User: The target is a DUF2795 domain-containing protein from Robbsia, and the site spans helices and neighbouring loops. The binder is an antibody Fv.

Target: MATGFHADGQGKPDSMSANLQAALATVSFPANKDRVMDAARESGVSNDVLIALDGLPETDYADADALLHALG

Starting Fv: VH: EVQLVESGGGLIQPGGSLRLSCVVSGFTLSGYSMSWIRQAPGKGLEWVSVIYLLGNTYYADSVKGRFTISRDSSQNTLYLQMNSLRAEDTAVYYCARRGSFSPAWGQGTLVTVSS VL: DIQMTQSPSPLSASVGDRVTITCQASQDIINALNWYQQKPGKAPKLLIHDASKLQAGVPSRFSGSGSGTDFTFTISSLQPEDIATYYCQQNLNYPVTFGGGTKVEIK

Computed backbone of the complex, before any changes:
Amino acid sequence: MATGFHADGQGKPDSMSANLQAALATVSFPANKDRVMDAARESGVSNDVLIALDGLPETDYADADALLHALG
Amino acid sequence: EVQLVESGGGLIQPGGSLRLSCVVSGFTLSGYSMSWIRQAPGKGLEWVSVIYLLGNTYYADSVKGRFTISRDSSQNTLYLQMNSLRAEDTAVYYCARRGSFSPAWGQGTLVTVSS
Amino acid sequence: DIQMTQSPSPLSASVGDRVTITCQASQDIINALNWYQQKPGKAPKLLIHDASKLQAGVPSRFSGSGSGTDFTFTISSLQPEDIATYYCQQNLNYPVTFGGGTKVEIK
């Protein structure tokens, strides 16, 4: 059971933050970075989360899981 | 109020160089991906370049190697350095804040490349 | 790159007419399509995003529909202030690309 805590072993779990999850819940998928970035700003995610989202490849994401997987 | 103001356009001979500036207000420049988009007289819109939050850049094939997008966040200014200009680069150049439902455009600056 | 084809261009109509502009994408863009209005000497103004969602402050006579590759922009009753060139733009993948534009004129 590798999922026993939200803070992943990587020390920086912003991709799993409640604000990001709330932002992704507002997005109509499939979606590109522009849709996700706009939603994230409205949900008040940190600048580090915005930078991480902005680094994603320029493609459409089928759902929130696909986008979160791309963040790593 | 969000505003973007381009400047630096003008008349230049082929092979010349110009640097365009775009001063922004009403938002933090470093919080958005920014683009240049151009429109040749009487023609449609063409994307030119983008700069991302971390500063990585991409270009349309038609300008790659000749144009450089950059920014100075302390001055809220986006730049487009245009080198080796050609007649087909003649256009109104727009600075644009990238977004799905939040894009913003400046009023443009005209670049004319003519002998 | 995703090519966008608009028709008709140009388009002449009378005040009060229903105006319809179509846009075709070279591949499936789902609903990632924007419509812009550009008046002479002005920057493009976003009217509709995600194929059918009106921007705040945009009059309800403007509408958009479609998905996949075929999209439609409609002005239900053309007004004199609607004289402009209209562009579709795909916003699925970079480089974002625009249609060739439709100049709407009053007869």

Reply: All structures and binding effects here come from prediction, not laboratory measurement. H: and L: mark the binder's heavy and light chains, each numbered sequentially; unprefixed residues are the target's.

User: H:Asn56 has no steady target contact. How would H:Asn56 to Lys fare?

Reply: Likely worse than the start, which remains the working design. The lysine finds no steady partner either, so contacts don't explain this.

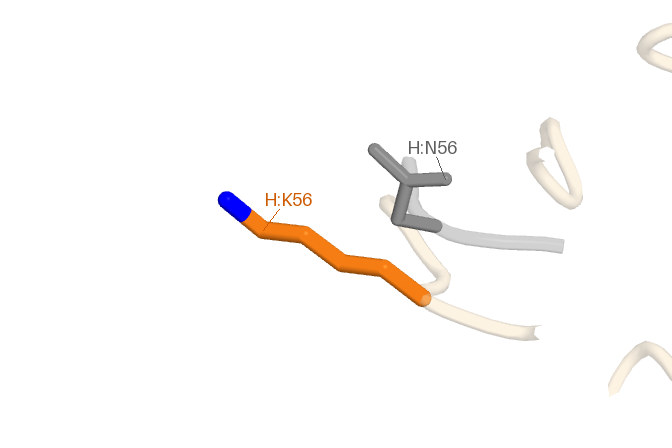
H:Asn56 to Lys, old side chain gray and new orange, with no target residue (otherwise blue) near enough to draw. Here and below, any dashes link polar atoms that lie close in one sampled model; the text follows the consensus of the predictions, so the two can differ.

User: Should H:Ser100 to His, L:Ile30 to Leu and L:Asn93 to Glu go into affinity maturation? The serine touches Asp34, Arg35 and Asp38, the isoleucine meets Pro30, and the asparagine grazes Glu58 through Asp60.

Reply: No; they are predicted to undermine binding severely. No reliable pose emerges, leaving the cause unclear.

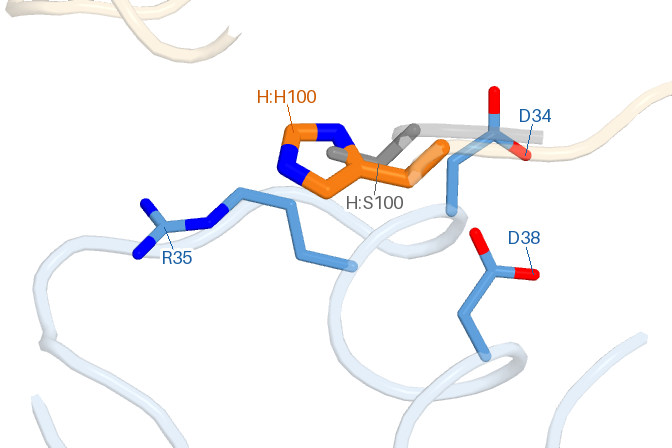
H:Ser100 to His, with Asp34, Arg35 and Asp38.

User: What would you anticipate from H:Gly31 to Leu, H:Asn56 to Lys and L:Ile30 to Asn? The glycine's backbone hydrogen-bonds to Arg41, and the isoleucine rests on Pro30.

Reply: A predicted improvement, so all three enter the working design. H:Leu31 keeps the Arg41 bond and reaches Asn47, while L:Asn30 hydrogen-bonds to the Ser28 and Pro30 backbone. H:Lys56 stays unpartnered. The pose shifts, bringing H:Tyr52 onto Asp34. An amide may suit the target's exposed loop backbone, but no mutation earns individual credit.

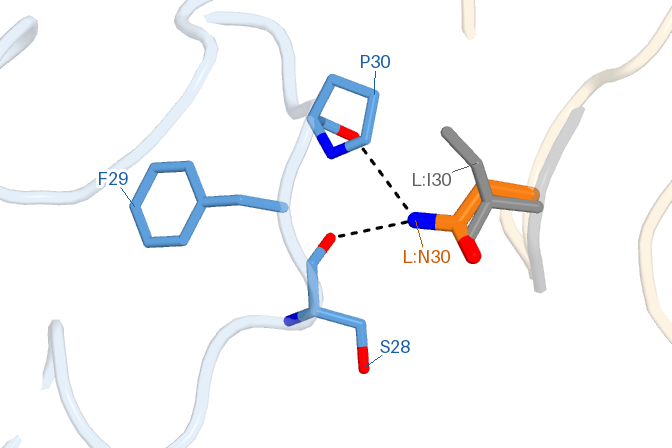
L:Ile30 to Asn near Ser28, Phe29 and Pro30, with the old binder overlaid on the new pose.

User: Do H:Leu31 to Gln, H:Leu53 to Gln and H:Arg98 to Tyr tighten the predicted hold? Currently these touch, respectively, Arg41 and Asn47; Met37, Leu50 and Asp54; and Asp34 and Asp38.

Reply: Seemingly not; the modelled grip loosens. In a different pose, H:Gln31 loses contact, H:Gln53 keeps only its backbone bond to Asp54, and H:Tyr98 moves to Asn47 and Ile51. Losing hydrophobic packing and a salt bridge could both matter.

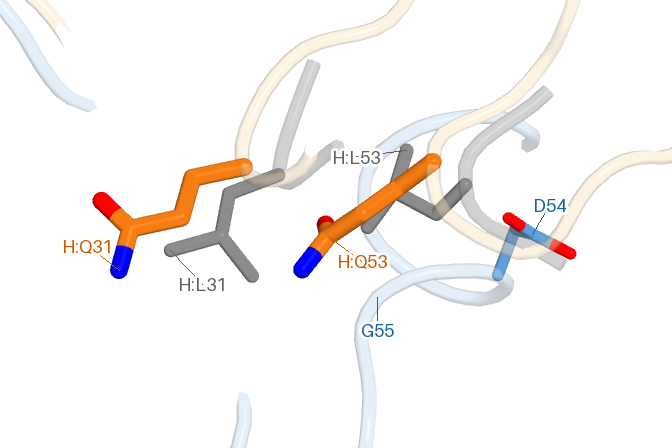
H:Leu53 to Gln and H:Leu31 to Gln, with Asp54, Gly55 and the old binder overlaid on the new pose.

User: H:Tyr58 lies against Glu58. Is H:Tyr58 to Lys an improvement?

Reply: Yes, a predicted improvement, and it is carried forward. The lysine forms a salt bridge with Glu58, whose carboxylate probably prefers a positive charge to an aromatic ring.

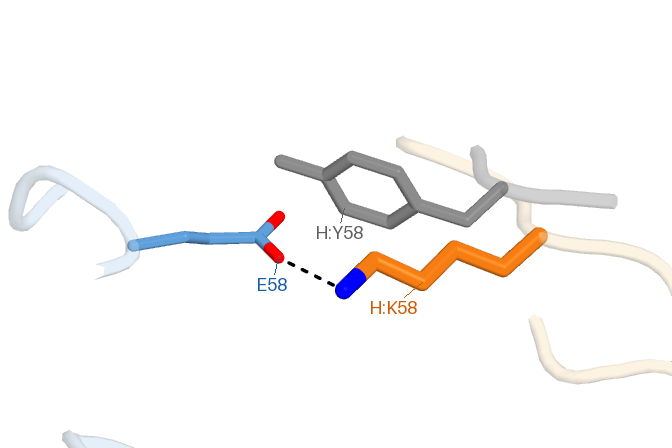
H:Tyr58 to Lys, beside Glu58.

User: Will predicted binding weaken after H:Leu54 to His, H:Arg98 to Tyr and L:Leu92 to Asn? The first touches Ile51 and Asp54, the second Asp34, the third Asn32.

Reply: Yes, it is predicted to be far weaker. H:His54 adds a hydrogen bond to Asp54 but leaves Ile51; the others keep their contacts. Uncovering Ile51 or removing a positive charge near Asp34 may be responsible.

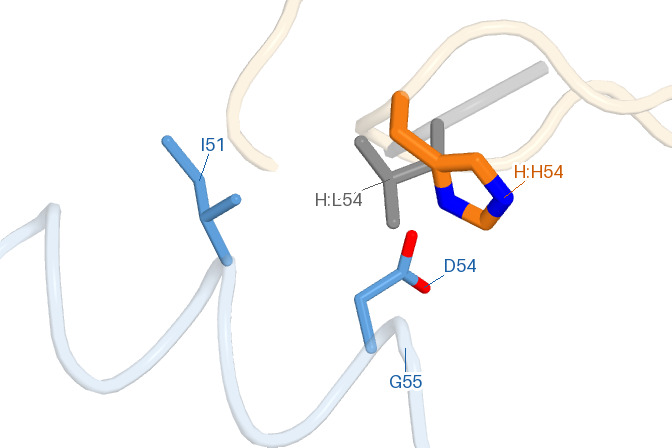
H:Leu54 to His, with Ile51, Asp54 and Gly55.

User: How would H:Leu31 to Phe, L:Asn30 to Ile and L:Pro95 to Tyr fare? The leucine contacts Arg41 and Asn47, the asparagine bonds to Ser28's backbone, and the proline has no steady partner.

Reply: Likely worse than the working design. H:Phe31 keeps both contacts, and L:Tyr95 gains none. L:Ile30 trades its hydrogen bond for packing against Pro30 and Asp60. That trade may hurt, as might losing proline's constraint on the loop.

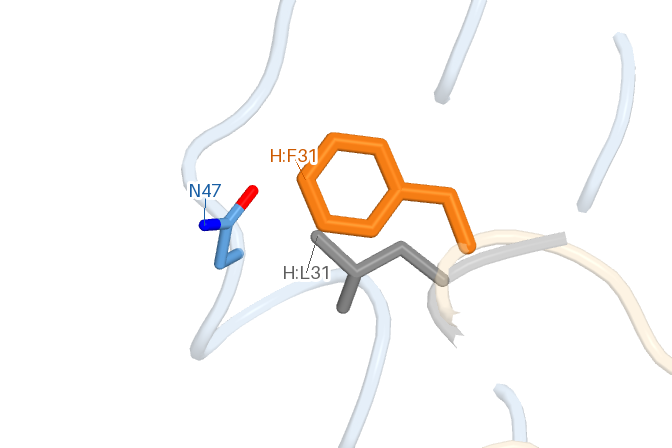
H:Leu31 to Phe, beside Asn47.

User: Should H:Ser33 to Leu, H:Phe101 to Tyr and L:Asn31 to Thr go in? The serine now lacks steady contact, the phenylalanine lies on Asp38 and Glu42, and the asparagine hydrogen-bonds to Ser28 and Arg35.

Reply: Yes; they are predicted to boost binding and join the working design. H:Leu33 reaches Met37, H:Tyr101 keeps the ring's contacts, and L:Thr31 only brushes Ser28 and Arg35. Nearby, L:Asn91 settles against Arg35. Covering the hydrophobic Met37 plausibly helps, though this step doesn't isolate it.

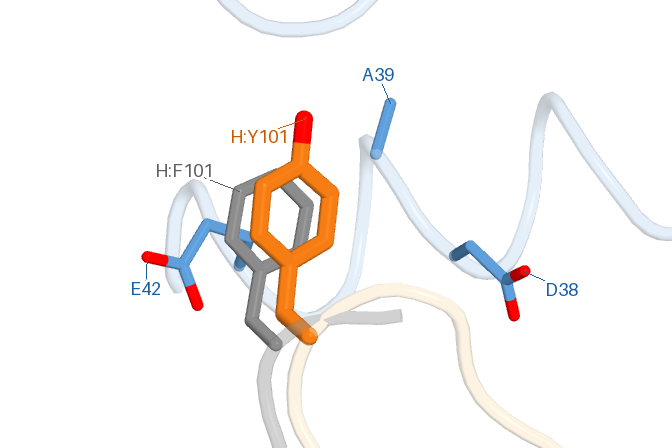
H:Phe101 to Tyr, with Asp38, Ala39 and Glu42.

User: What would you anticipate from H:Leu33 to Phe, at that Met37 contact?

Reply: A large decline in predicted binding. The ring touches both Met37 and Asp34, but L:Asn91 loses Asn32 and Arg35. Phenylalanine may be too bulky here, disturbing the light chain's fit.

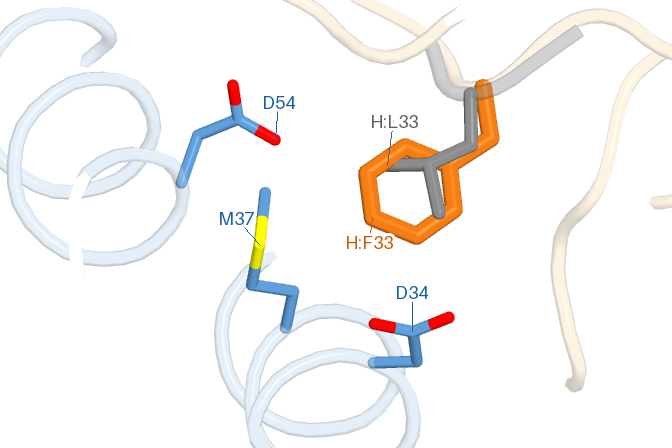
H:Leu33 to Phe, with Asp34, Met37 and Asp54.

User: Do H:Tyr52 to Gln, H:Tyr101 to Thr and L:Asn91 to Leu tighten the modelled hold? H:Tyr52 sits against Lys33, Asp34 and Asp54, hydrogen-bonding to Asp34. H:Tyr101 covers Asp38 and Glu42, and L:Asn91 contacts Asn32 and Arg35.

Reply: Seemingly not; the computed grip loosens greatly. H:Gln52 bonds to Glu58 instead, H:Thr101 retains only Glu42, and L:Leu91 hardly reaches its partners. Removing two broad rings probably sacrifices substantial packing.

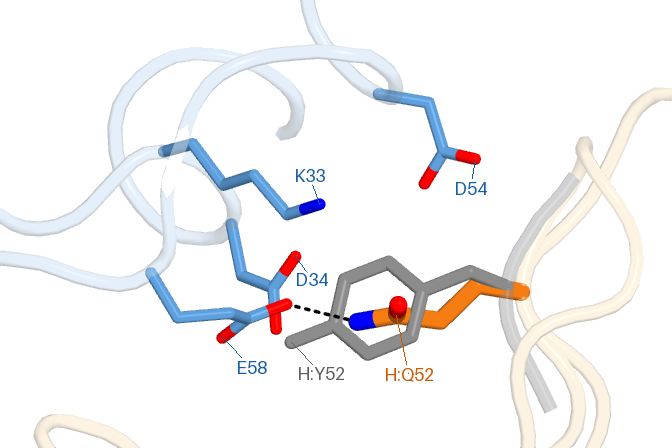
H:Tyr52 to Gln, with Lys33, Asp34, Asp54 and Glu58.

User: Is H:Tyr52 to Trp an improvement on that same Lys33, Asp34 and Asp54 patch?

Reply: No, it is predicted to be on par, so tyrosine stays. Tryptophan preserves those contacts, including the hydrogen bond, and adds Glu58, while H:Lys56 loses a salt bridge it has acquired with Glu58. Either hydrogen-bonding aromatic seems to fit.

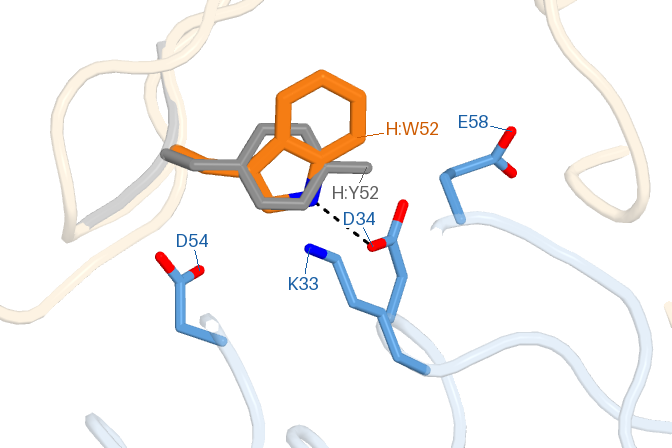
H:Tyr52 to Trp, with Lys33, Asp34, Asp54 and Glu58.

User: Is binding predicted to be less tight after H:Tyr32 to Asn, H:Tyr52 to Ser and H:Gly99 to Ala? H:Tyr32 leans on Arg41, H:Tyr52 fills the patch just described, and the glycine grazes Asp38.

Reply: Yes, it is expected to be much weaker. H:Asn32 scarcely reaches Arg41, H:Ser52 bonds only to Asp54, and H:Ala99 still grazes Asp38. Both lysine bridges to Glu58 vanish. Small polar groups probably cannot replace the rings' packing.

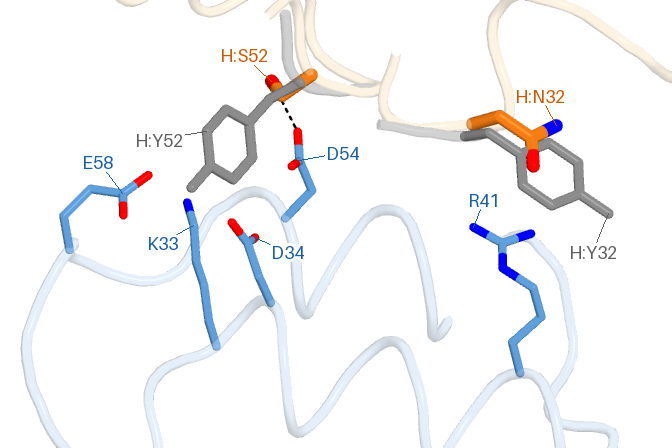
H:Tyr52 to Ser and H:Tyr32 to Asn, with Lys33, Asp34, Arg41, Asp54 and Glu58.

User: How would H:Leu53 to Arg, H:Leu54 to Ile and H:Ser100 to Asn fare? Together the leucines cover Met37, Leu50, Ile51 and Asp54; the serine hydrogen-bonds to Asp38.

Reply: Likely far worse, with no trustworthy pose to inspect. Placing a charged arginine on a hydrophobic patch is one possible cause.

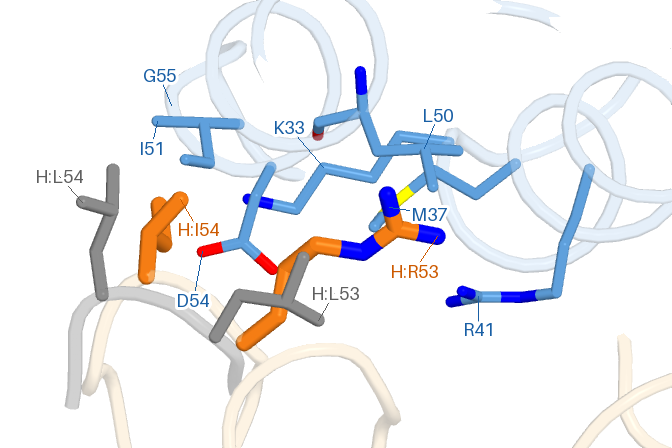
H:Leu53 to Arg and H:Leu54 to Ile, overlaid on the earlier pose near Met37, Leu50, Ile51 and Asp54.

User: Should L:Asn91 to Ala go in? The asparagine rests against Arg35, and its backbone bonds to Asn32.

Reply: Optional; predicted binding is about the same, and the working design keeps asparagine. Alanine retains the backbone bond but loses the Arg35 packing, suggesting that this side chain contributes little.

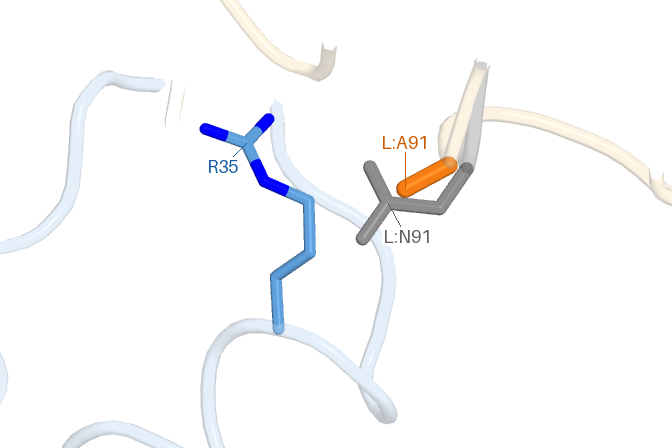
L:Asn91 to Ala, beside Arg35.

User: What would you anticipate from H:Lys58 to Arg, H:Tyr101 to Arg and L:Asn30 to Phe? The lysine pairs with Glu58, the tyrosine covers Asp38 and Glu42, and the asparagine bonds to the Ser28 and Phe29 backbone.

Reply: A predicted decline. H:Arg58 keeps the salt bridge, H:Arg101 touches only Glu42, and L:Phe30 exchanges hydrogen bonds for packing against Pro30. H:Ser100 also loses its backbone bond to Asp38. These losses may outweigh a new bridge from H:Arg98 to Asp38.

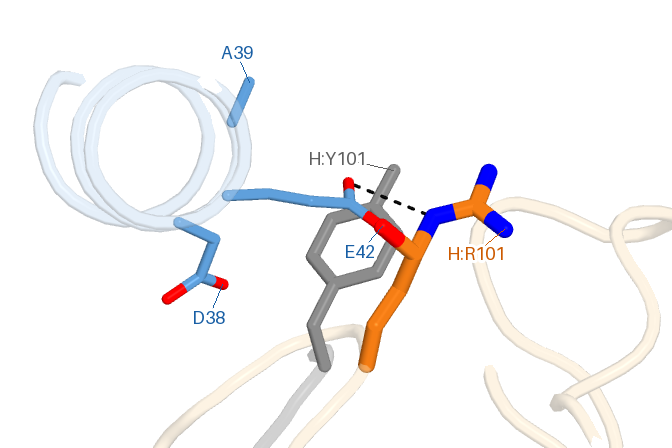
H:Tyr101 to Arg, with Asp38, Ala39 and Glu42.

User: Which design comes out best overall?

Reply: The working design from step eight: VH: EVQLVESGGGLIQPGGSLRLSCVVSGFTLSLYLMSWIRQAPGKGLEWVSVIYLLGKTKYADSVKGRFTISRDSSQNTLYLQMNSLRAEDTAVYYCARRGSYSPAWGQGTLVTVSS VL: DIQMTQSPSPLSASVGDRVTITCQASQDINTALNWYQQKPGKAPKLLIHDASKLQAGVPSRFSGSGSGTDFTFTISSLQPEDIATYYCQQNLNYPVTFGGGTKVEIK

Its mutations give H:Leu31, H:Leu33, H:Lys56, H:Lys58, H:Tyr101, L:Asn30 and L:Thr31. It is predicted to bind far better than the start, with a confidently modelled interface.

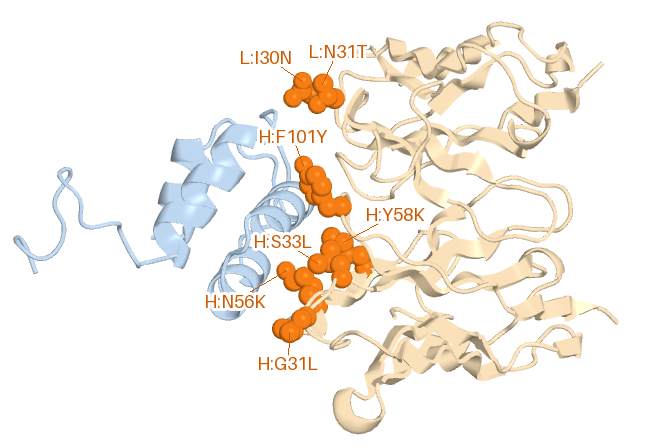
The final complex, target pale blue and binder pale orange, with side chains that differ from the start as orange spheres.

User: What does this target want from a binder?

Reply: The predictions favor leucines at H:33, H:53 and H:54 over the hydrophobic Met37, Leu50 and Ile51. They also favor a hydrogen-bonding aromatic at H:52, and rings at H:32 against Arg41 and H:101 against Asp38 and Glu42.

Around that packing, they favor complementary polar groups. The clearest is H:Lys58 opposite Glu58; H:Lys56 eventually joins it, despite faring worse when introduced alone. H:Arg98 pairs with Asp34, H:Ser100 with Asp38, L:Asp50 with Arg35, and L:Asn30 with the target's loop backbone. Position L:91 tolerates alanine.

They disfavor phenylalanine at H:33. Polar replacements for H:Leu53 or H:Leu54, nonaromatic replacements for those rings, tyrosine at H:98 and hydrophobic residues at L:30 also look unfavorable, though that evidence comes only from combined mutations.